Researcher: The target is the SSB domain of single-stranded DNA-binding protein from Agrobacterium fabrum: VNKVILIGNVGADPEIRRTQDGRPIANLRIATSETWRDRNSGERKEKTEWHTVVVFNEGLCKVVEQYVKKGAKLYIEGQLQTRKWQDQTGNDRYSTEIVLQGFNSTL

The starting nanobody, numbered sequentially, is: QVQLQESGGGLVQAGGSLRLSCAASGSIDSAYLLDWDRQAPGKQRELVATIYYFGYTEYADSVKGRFTISRDNAKNTVYLQMNSLKPEDTAVYYCNAFYMDEDYDFESYWGQGTQVTVSS

This is the structural model for those sequences.
């Protein structure tokens, strides 16, 4: 099973790229935070993880464009996918992102 | 820089089949999207089929059930299998490779096109 569930906050206004034929691709940066108490010091600790979420569906991209802004709280279900790309020196690099085919969110 | 070269076009009778190939000079494994588009004389270029890096495919309504996009990463080649061809499928067919970097900046590359002609 490949399923990711995130509840978190959008860290910047979404970026929407378009192919030459006009298909939109929305890029979201989602922050999730975890807090705990340090066993040794008793201090409250916090760790934030950033996730890249990519939306391919045109209808969902329209919703993202119209309603999703920096700070919005979203519920996301998607799939982990790792893509290969080449940097400027020709080296293979890998980036893991969360791909949305269905998009369920609450603001 | 990636160079794309289409092949496999030609003249075929209605109801026939063709398989188009698009050979890439670079890795298609690194491509974000791989597309086949077509342009008939006097018409706008239209998207025919897409395959995403994670394997999902999409098709124009006019070709669903008749055309299949696929790829062979080892050969750096993308294919379009065209079955049950109709005269309205007559067009120059182009492949396109769409690449994105870590910052989601993109580059796209197009082939020169291959002519497909379907006679009635």
């Amino acid at each position: 099973v490949n399923k990711v569930i995130l509840i978190g906050n959008v860290g910047a206004d979404p970026e929407i790229r378009r192919t030459q034929d006009g298909r939109p691709i929305a890029n979201l940066r989602i922050a999730t935070s975890e807090t705990w108490r340090d066993r040794n010091s008793g201090e409250r600790k916090e760790k934030t993880e950033w996730h890249t979420v990519v939306v391919f569906n045109e209808g969902l991209c329209k919703v993202v464009e119209q309603y999703v802004k920096k700070g919005a709280k979203l519920y996301i279900e998607g799939q982990l996918q790792t893509r290969k790309w080449q940097d400027q020196t020709g080296n293979d690099r890998y980036s893991t992102e969360i791909v949305l085919q269905g998009f369920n969110s609450t603001l | 820089q990636v160079q794309l070269q289409e092949s496999g076009g030609g003249l075929v009778q209605a109801g026939g089949s063709l398989r188009l190939s698009c050979a890439a000079s670079g890795s298609i494994d690194s491509a974000y999207l791989l597309d086949w588009d077509r342009q008939a004389p006097g018409k706008q270029r239209e998207l025919v089929a897409t395959i995403y890096y994670f394997g999902y495919t999409e098709y124009a309504d006019s070709v669903k059930g008749r055309f299949t996009i696929s790829r062979d990463n080892a050969k750096n080649t993308v294919y379009l299998q065209m079955n049950s061809l109709k005269p309205e499928d007559t067009a120059v067919y182009y492949c396109n490779a769409f690449y994105m970097d870590e910052d989601y900046d993109f580059e796209s590359y197009w082939g020169q096109g291959t002519q497909v002609t379907v006679s009635s």

Modeller: All structures and outcomes here are computed predictions, not experimental measurements.

Researcher: What does D29E do in the binder's CDR1?

Modeller: It is about level by the score. Glutamate keeps aspartate's packing and salt bridge with target Lys84, so either length seems to serve. The starting design remains our template, the best so far.

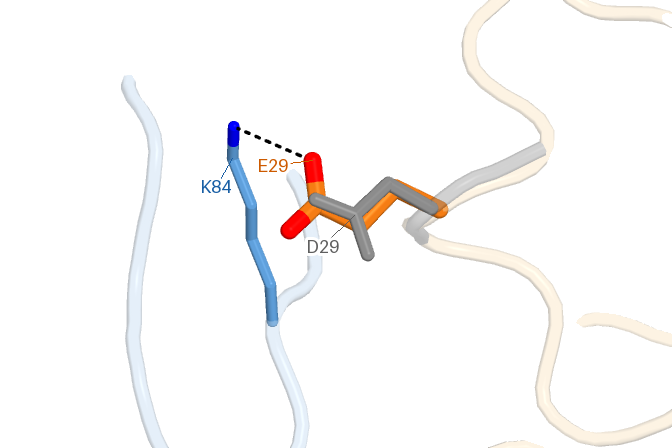
D29E beside target Lys84, with the old side chain gray, the new orange and the target blue. In every panel, a dashed line is a polar contact in that particular model; some don't hold up in repeat predictions, and the text doesn't count them.

Researcher: And F54Q, in CDR2?

Modeller: Far inferior by the score. The binder's Phe54 rests against target Phe56, Gln81 and Val99, while the variant has no reliable placement. Polar glutamine probably suits that largely hydrophobic patch poorly.

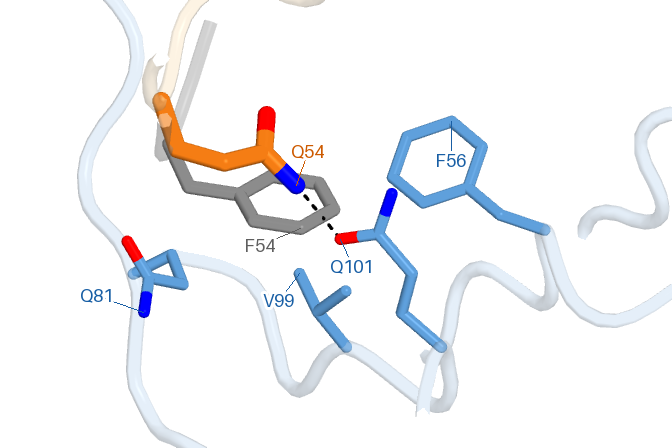
F54Q with target Phe56, Gln81 and Val99.

Researcher: What about L33V/S108D?

Modeller: Essentially unchanged by the score, so neither is kept. Binder position 33, in CDR1, only grazes target Arg23 and Ile25 either way. In CDR3, Asp108 hydrogen-bonds to target Gln20 as serine did, now to its backbone.

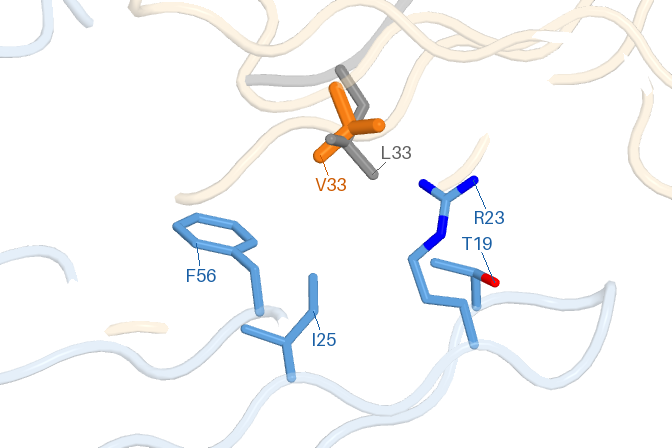
L33V near target Thr19, Arg23 and Ile25.

Researcher: How does Y52F/Y53E fare in CDR2?

Modeller: By the score it is far inferior. In the template, binder Tyr52 touches target Phe56, and binder Tyr53 lies along target Gln81, Thr82 and Arg83 while hydrogen-bonding to Glu97. The variant's pose is uncertain. Glutamate might repel Glu97, but either substitution could contribute.

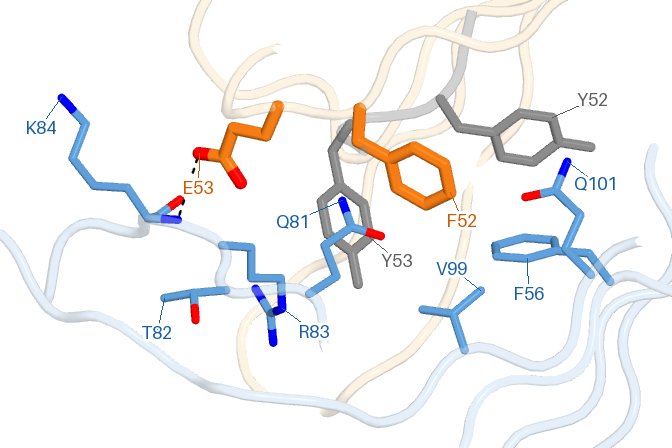
Y52F/Y53E with target Phe56, Gln81, Thr82 and Arg83.

Researcher: And Y52D/S108T?

Modeller: Also far inferior by the score, with no dependable pose. Replacing the ring against target Phe56 with a charge looks more disruptive than keeping a hydroxyl near target Gln20, though this round cannot separate them.

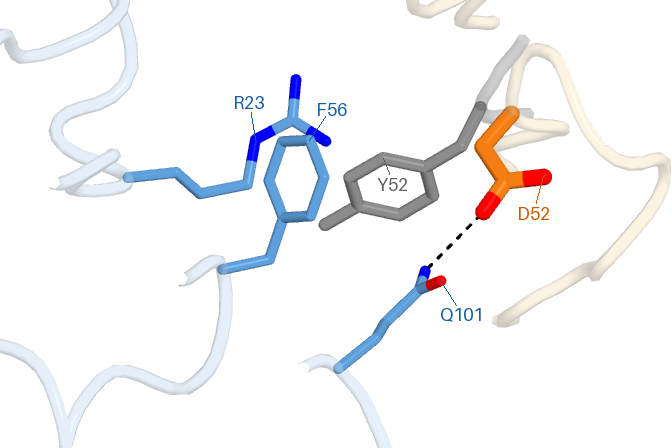
Y52D with target Arg23, Phe56 and Gln101.

Researcher: What happens with D101W in CDR3?

Modeller: It roughly ties by the score and is not kept. The backbone hydrogen bond to target Arg83 survives, and tryptophan adds packing on target Trp85. Losses elsewhere, including binder Asp105's salt bridge to target Arg17, may offset that.

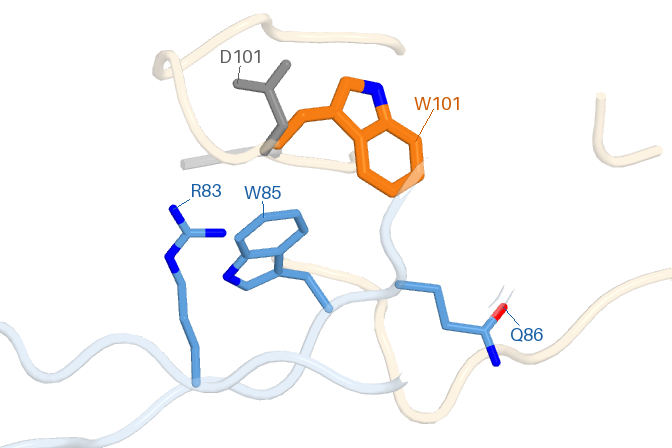
D101W with target Arg83, Trp85 and Gln86.

Researcher: What about Y32F/Y104V?

Modeller: That is inferior by the score, and its pose is unresolved. Both binder tyrosines hydrogen-bond to target Glu97, which neither new side chain can do. Short, branched valine may also fall short of target Asn27, Thr52 and Val54, which Tyr104 covers.

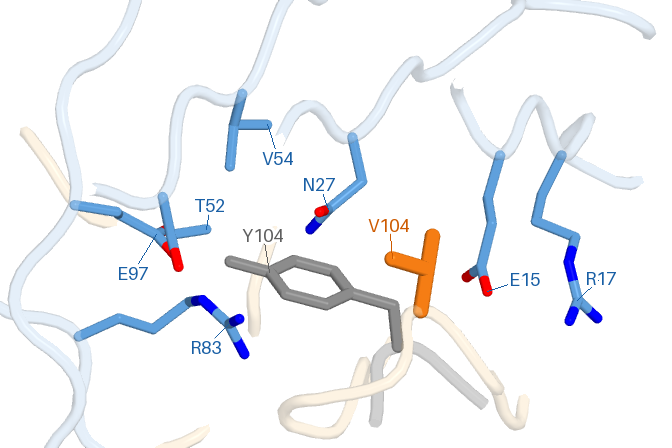
Y104V with target Asn27, Thr52, Val54 and Glu97.

Researcher: And Y53E/Y56I?

Modeller: The pair is far inferior by the score and cannot be placed confidently. It removes the binder's Tyr53 ring and the Tyr56 ring that leans on target Gln101. Y53E recurs from an earlier poor pair, making it the likelier cause.

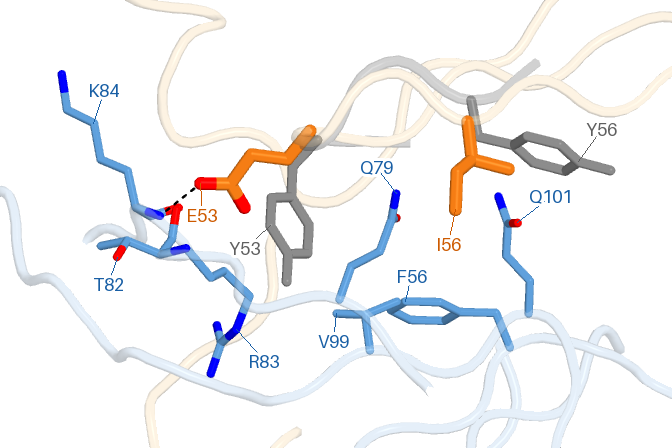
Y53E/Y56I with target Phe56, Arg83 and Gln101.

Researcher: How does S30P/Y52S compare?

Modeller: Far inferior by the score, without a trustworthy pose. Binder Ser30 only brushes target Lys84 through Gln86, but proline could distort CDR1. Serine at 52, meanwhile, offers target Phe56 no ring.

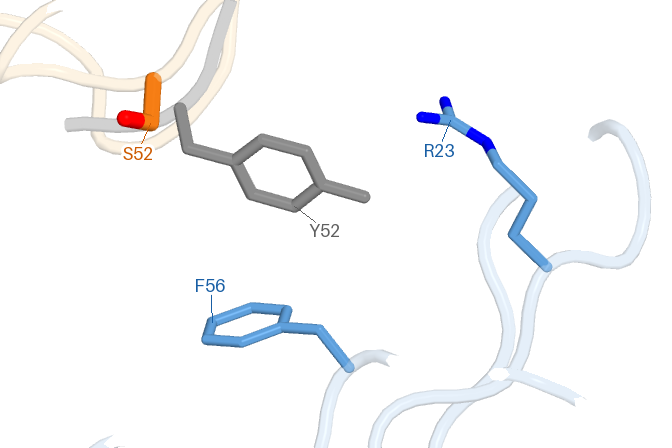
Y52S, laid onto the template's pose, with target Arg23 and Phe56.

Researcher: What does T50Q/D105W give?

Modeller: A far inferior design by the score. In the template, binder Thr50 hydrogen-bonds to target Arg23, and binder Asp105 pairs with target Arg17. Losing that charge pair may matter, but the variant's pose is too uncertain to tell.

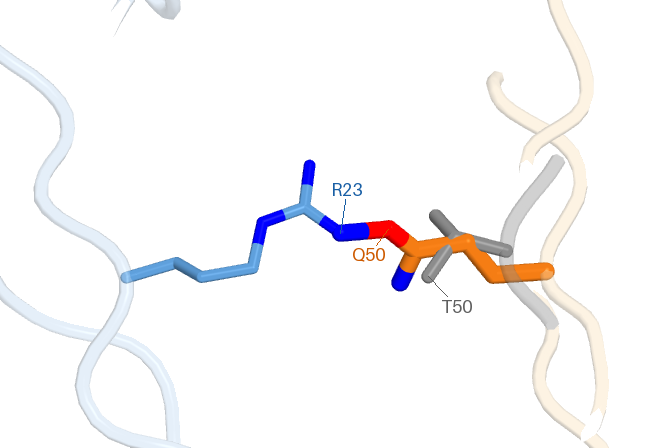
T50Q beside target Arg23.

Researcher: And D105E alone?

Modeller: Comparable by the score, so the template stays. Glutamate preserves the salt bridge to target Arg17, suggesting that charge matters more than length here.

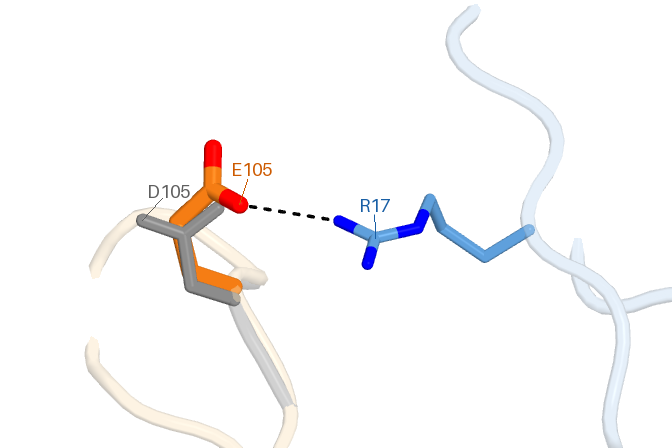
D105E beside target Arg17.

Researcher: What about Y53S?

Modeller: It is far inferior by the score, with no settled pose. This isolates binder Tyr53. Serine retains a hydroxyl but is presumably too short to reach target Glu97 or cover Gln81 through Arg83.

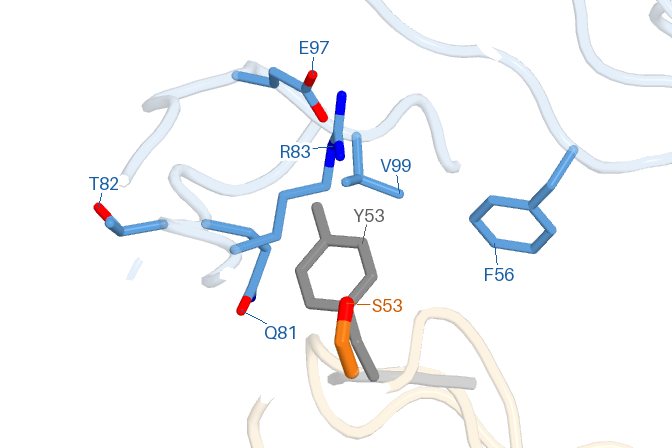
Y53S with target Gln81, Thr82, Arg83 and Glu97.

Researcher: How does F98N do in CDR3?

Modeller: It is superior by the score and becomes the template. Binder Phe98 packed against target Thr19, whereas asparagine makes no lasting contact. Binder Phe106 now meets target Ile25, while some contacts fade, including binder Ser108's bond to target Gln20. Removing bulk may let the loop settle differently.

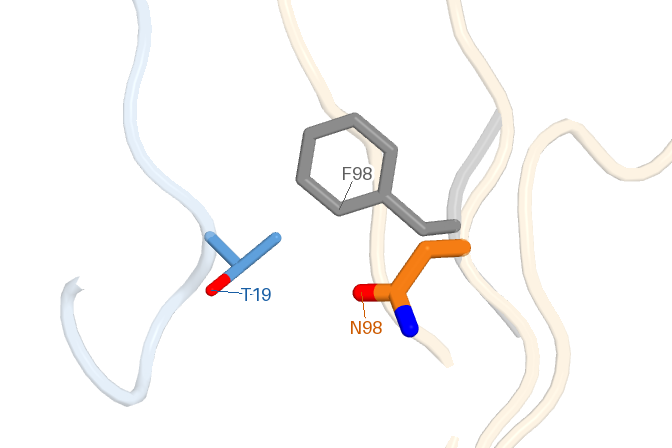
F98N beside target Thr19.

Researcher: And L33G/Y56S on that template?

Modeller: Superior by the score, so both carry forward. Binder Leu33 only skimmed the target and Tyr56 had come to rest on target Phe56; neither replacement holds a contact. The binder's Tyr53 and Met100 now reach that phenylalanine, and its Asp101 meets target Trp85. Smaller side chains may make room, though neither can be credited alone.

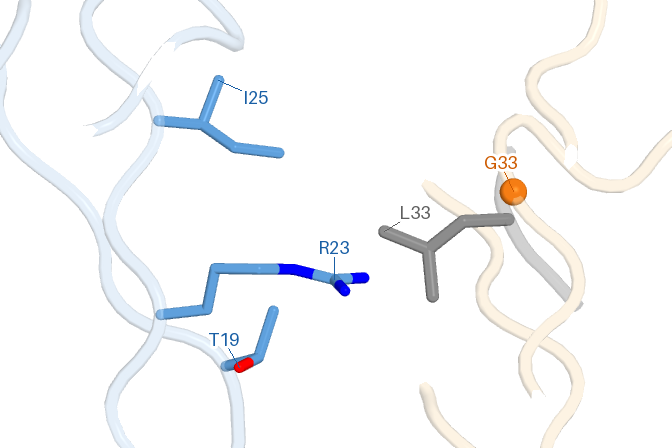
L33G near target Thr19, Arg23 and Ile25.

Researcher: What does Y53Q do?

Modeller: By the score, it is far inferior. Glutamine turns to target Lys84, bonding to its backbone and giving up tyrosine's contacts. The binder's Tyr52 and Phe54 also lose target Phe56, so Tyr53 appears to hold this aromatic cluster in place.

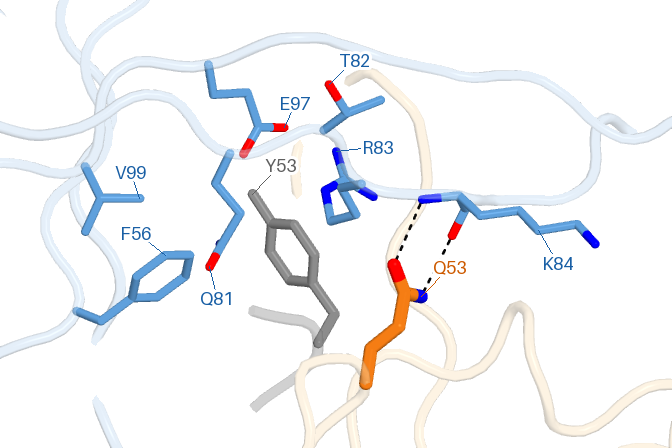
Y53Q with target Phe56, Arg83, Lys84 and Glu97.

Researcher: And D101N/D103P?

Modeller: Far inferior by the score. Binder Asn101 loses the backbone bond to target Arg83 and scarcely reaches Trp85. Binder Pro103 loses aspartate's faint touch on target Arg17. Since position 101 tolerated tryptophan earlier, proline reshaping CDR3 is a plausible but unproven cause.

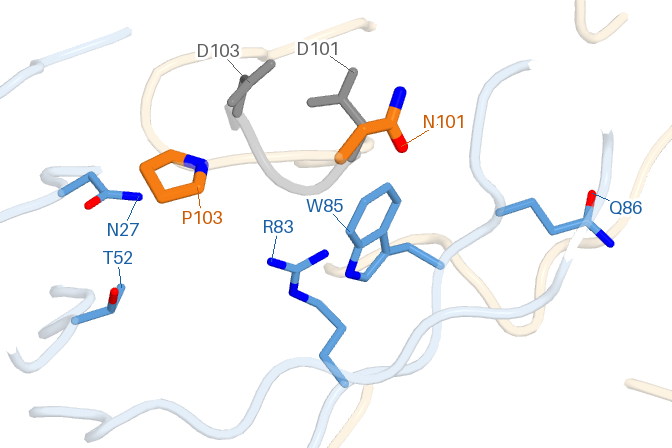
D101N/D103P with target Asn27, Arg83 and Trp85.

Researcher: What about T50R/Y104L?

Modeller: This pair is superior by the score and is kept. Binder Leu104 gives up tyrosine's bond to target Glu97 and nestles against target Glu15, Arg17, Ile25, Ala26 and Asn27. Binder Arg50 trades a hydrogen bond to target Arg23 for a nearby like charge, which does not explain a gain. Leucine's fit along these strands seems the likelier benefit, but it is not isolated.

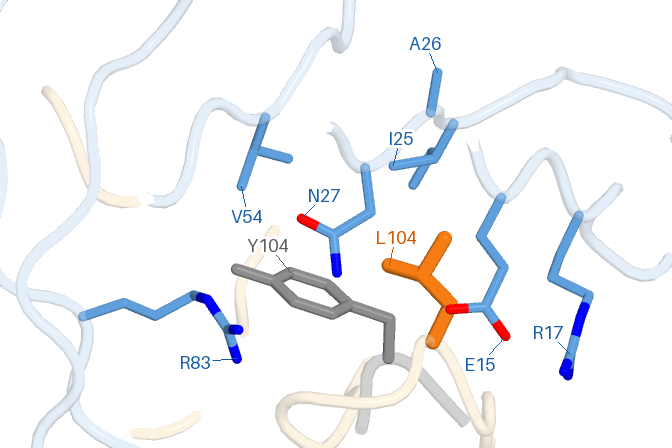
Y104L with target Glu15, Arg17, Ile25, Ala26 and Asn27.

Researcher: Which design is best overall?

Modeller: The one carrying L33G/T50R/Y56S/F98N/Y104L, far superior to the start by the score, with a confidently predicted interface: QVQLQESGGGLVQAGGSLRLSCAASGSIDSAYGLDWDRQAPGKQRELVARIYYFGSTEYADSVKGRFTISRDNAKNTVYLQMNSLKPEDTAVYYCNANYMDEDLDFESYWGQGTQVTVSS

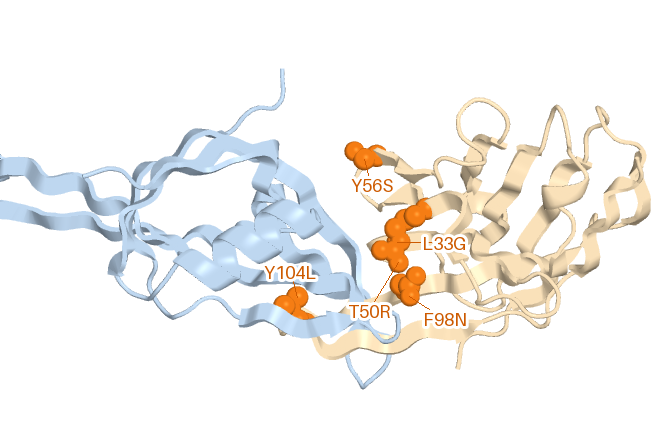
The final complex, target pale blue and binder pale orange, with side chains that differ from the start as orange spheres.

Researcher: So what does this target want from a binder?

Modeller: The predictions favor aromatic side chains at binder positions 52 to 54, gathered around target Phe56. The evidence is clearest for Phe54 and for Tyr53, which also bonds to target Glu97. They favor a CDR3 whose backbone at 100 and 101 bonds to target Arg83, with hydrophobic Met100, Leu104 and Phe106 around target Ile25. Acids of either length at binder positions 29 and 105 pair with target Lys84 and Arg17, respectively.

Smaller residues are favored at binder position 98, and at 33 and 56 together, even at the cost of their own contacts. For predicted binding, avoid exchanging the rings at 52 to 54 for small polar or charged side chains, and be wary of proline at 30 or 103 and of removing the acid at 105, though those warnings, like the one for 52, rest on paired substitutions.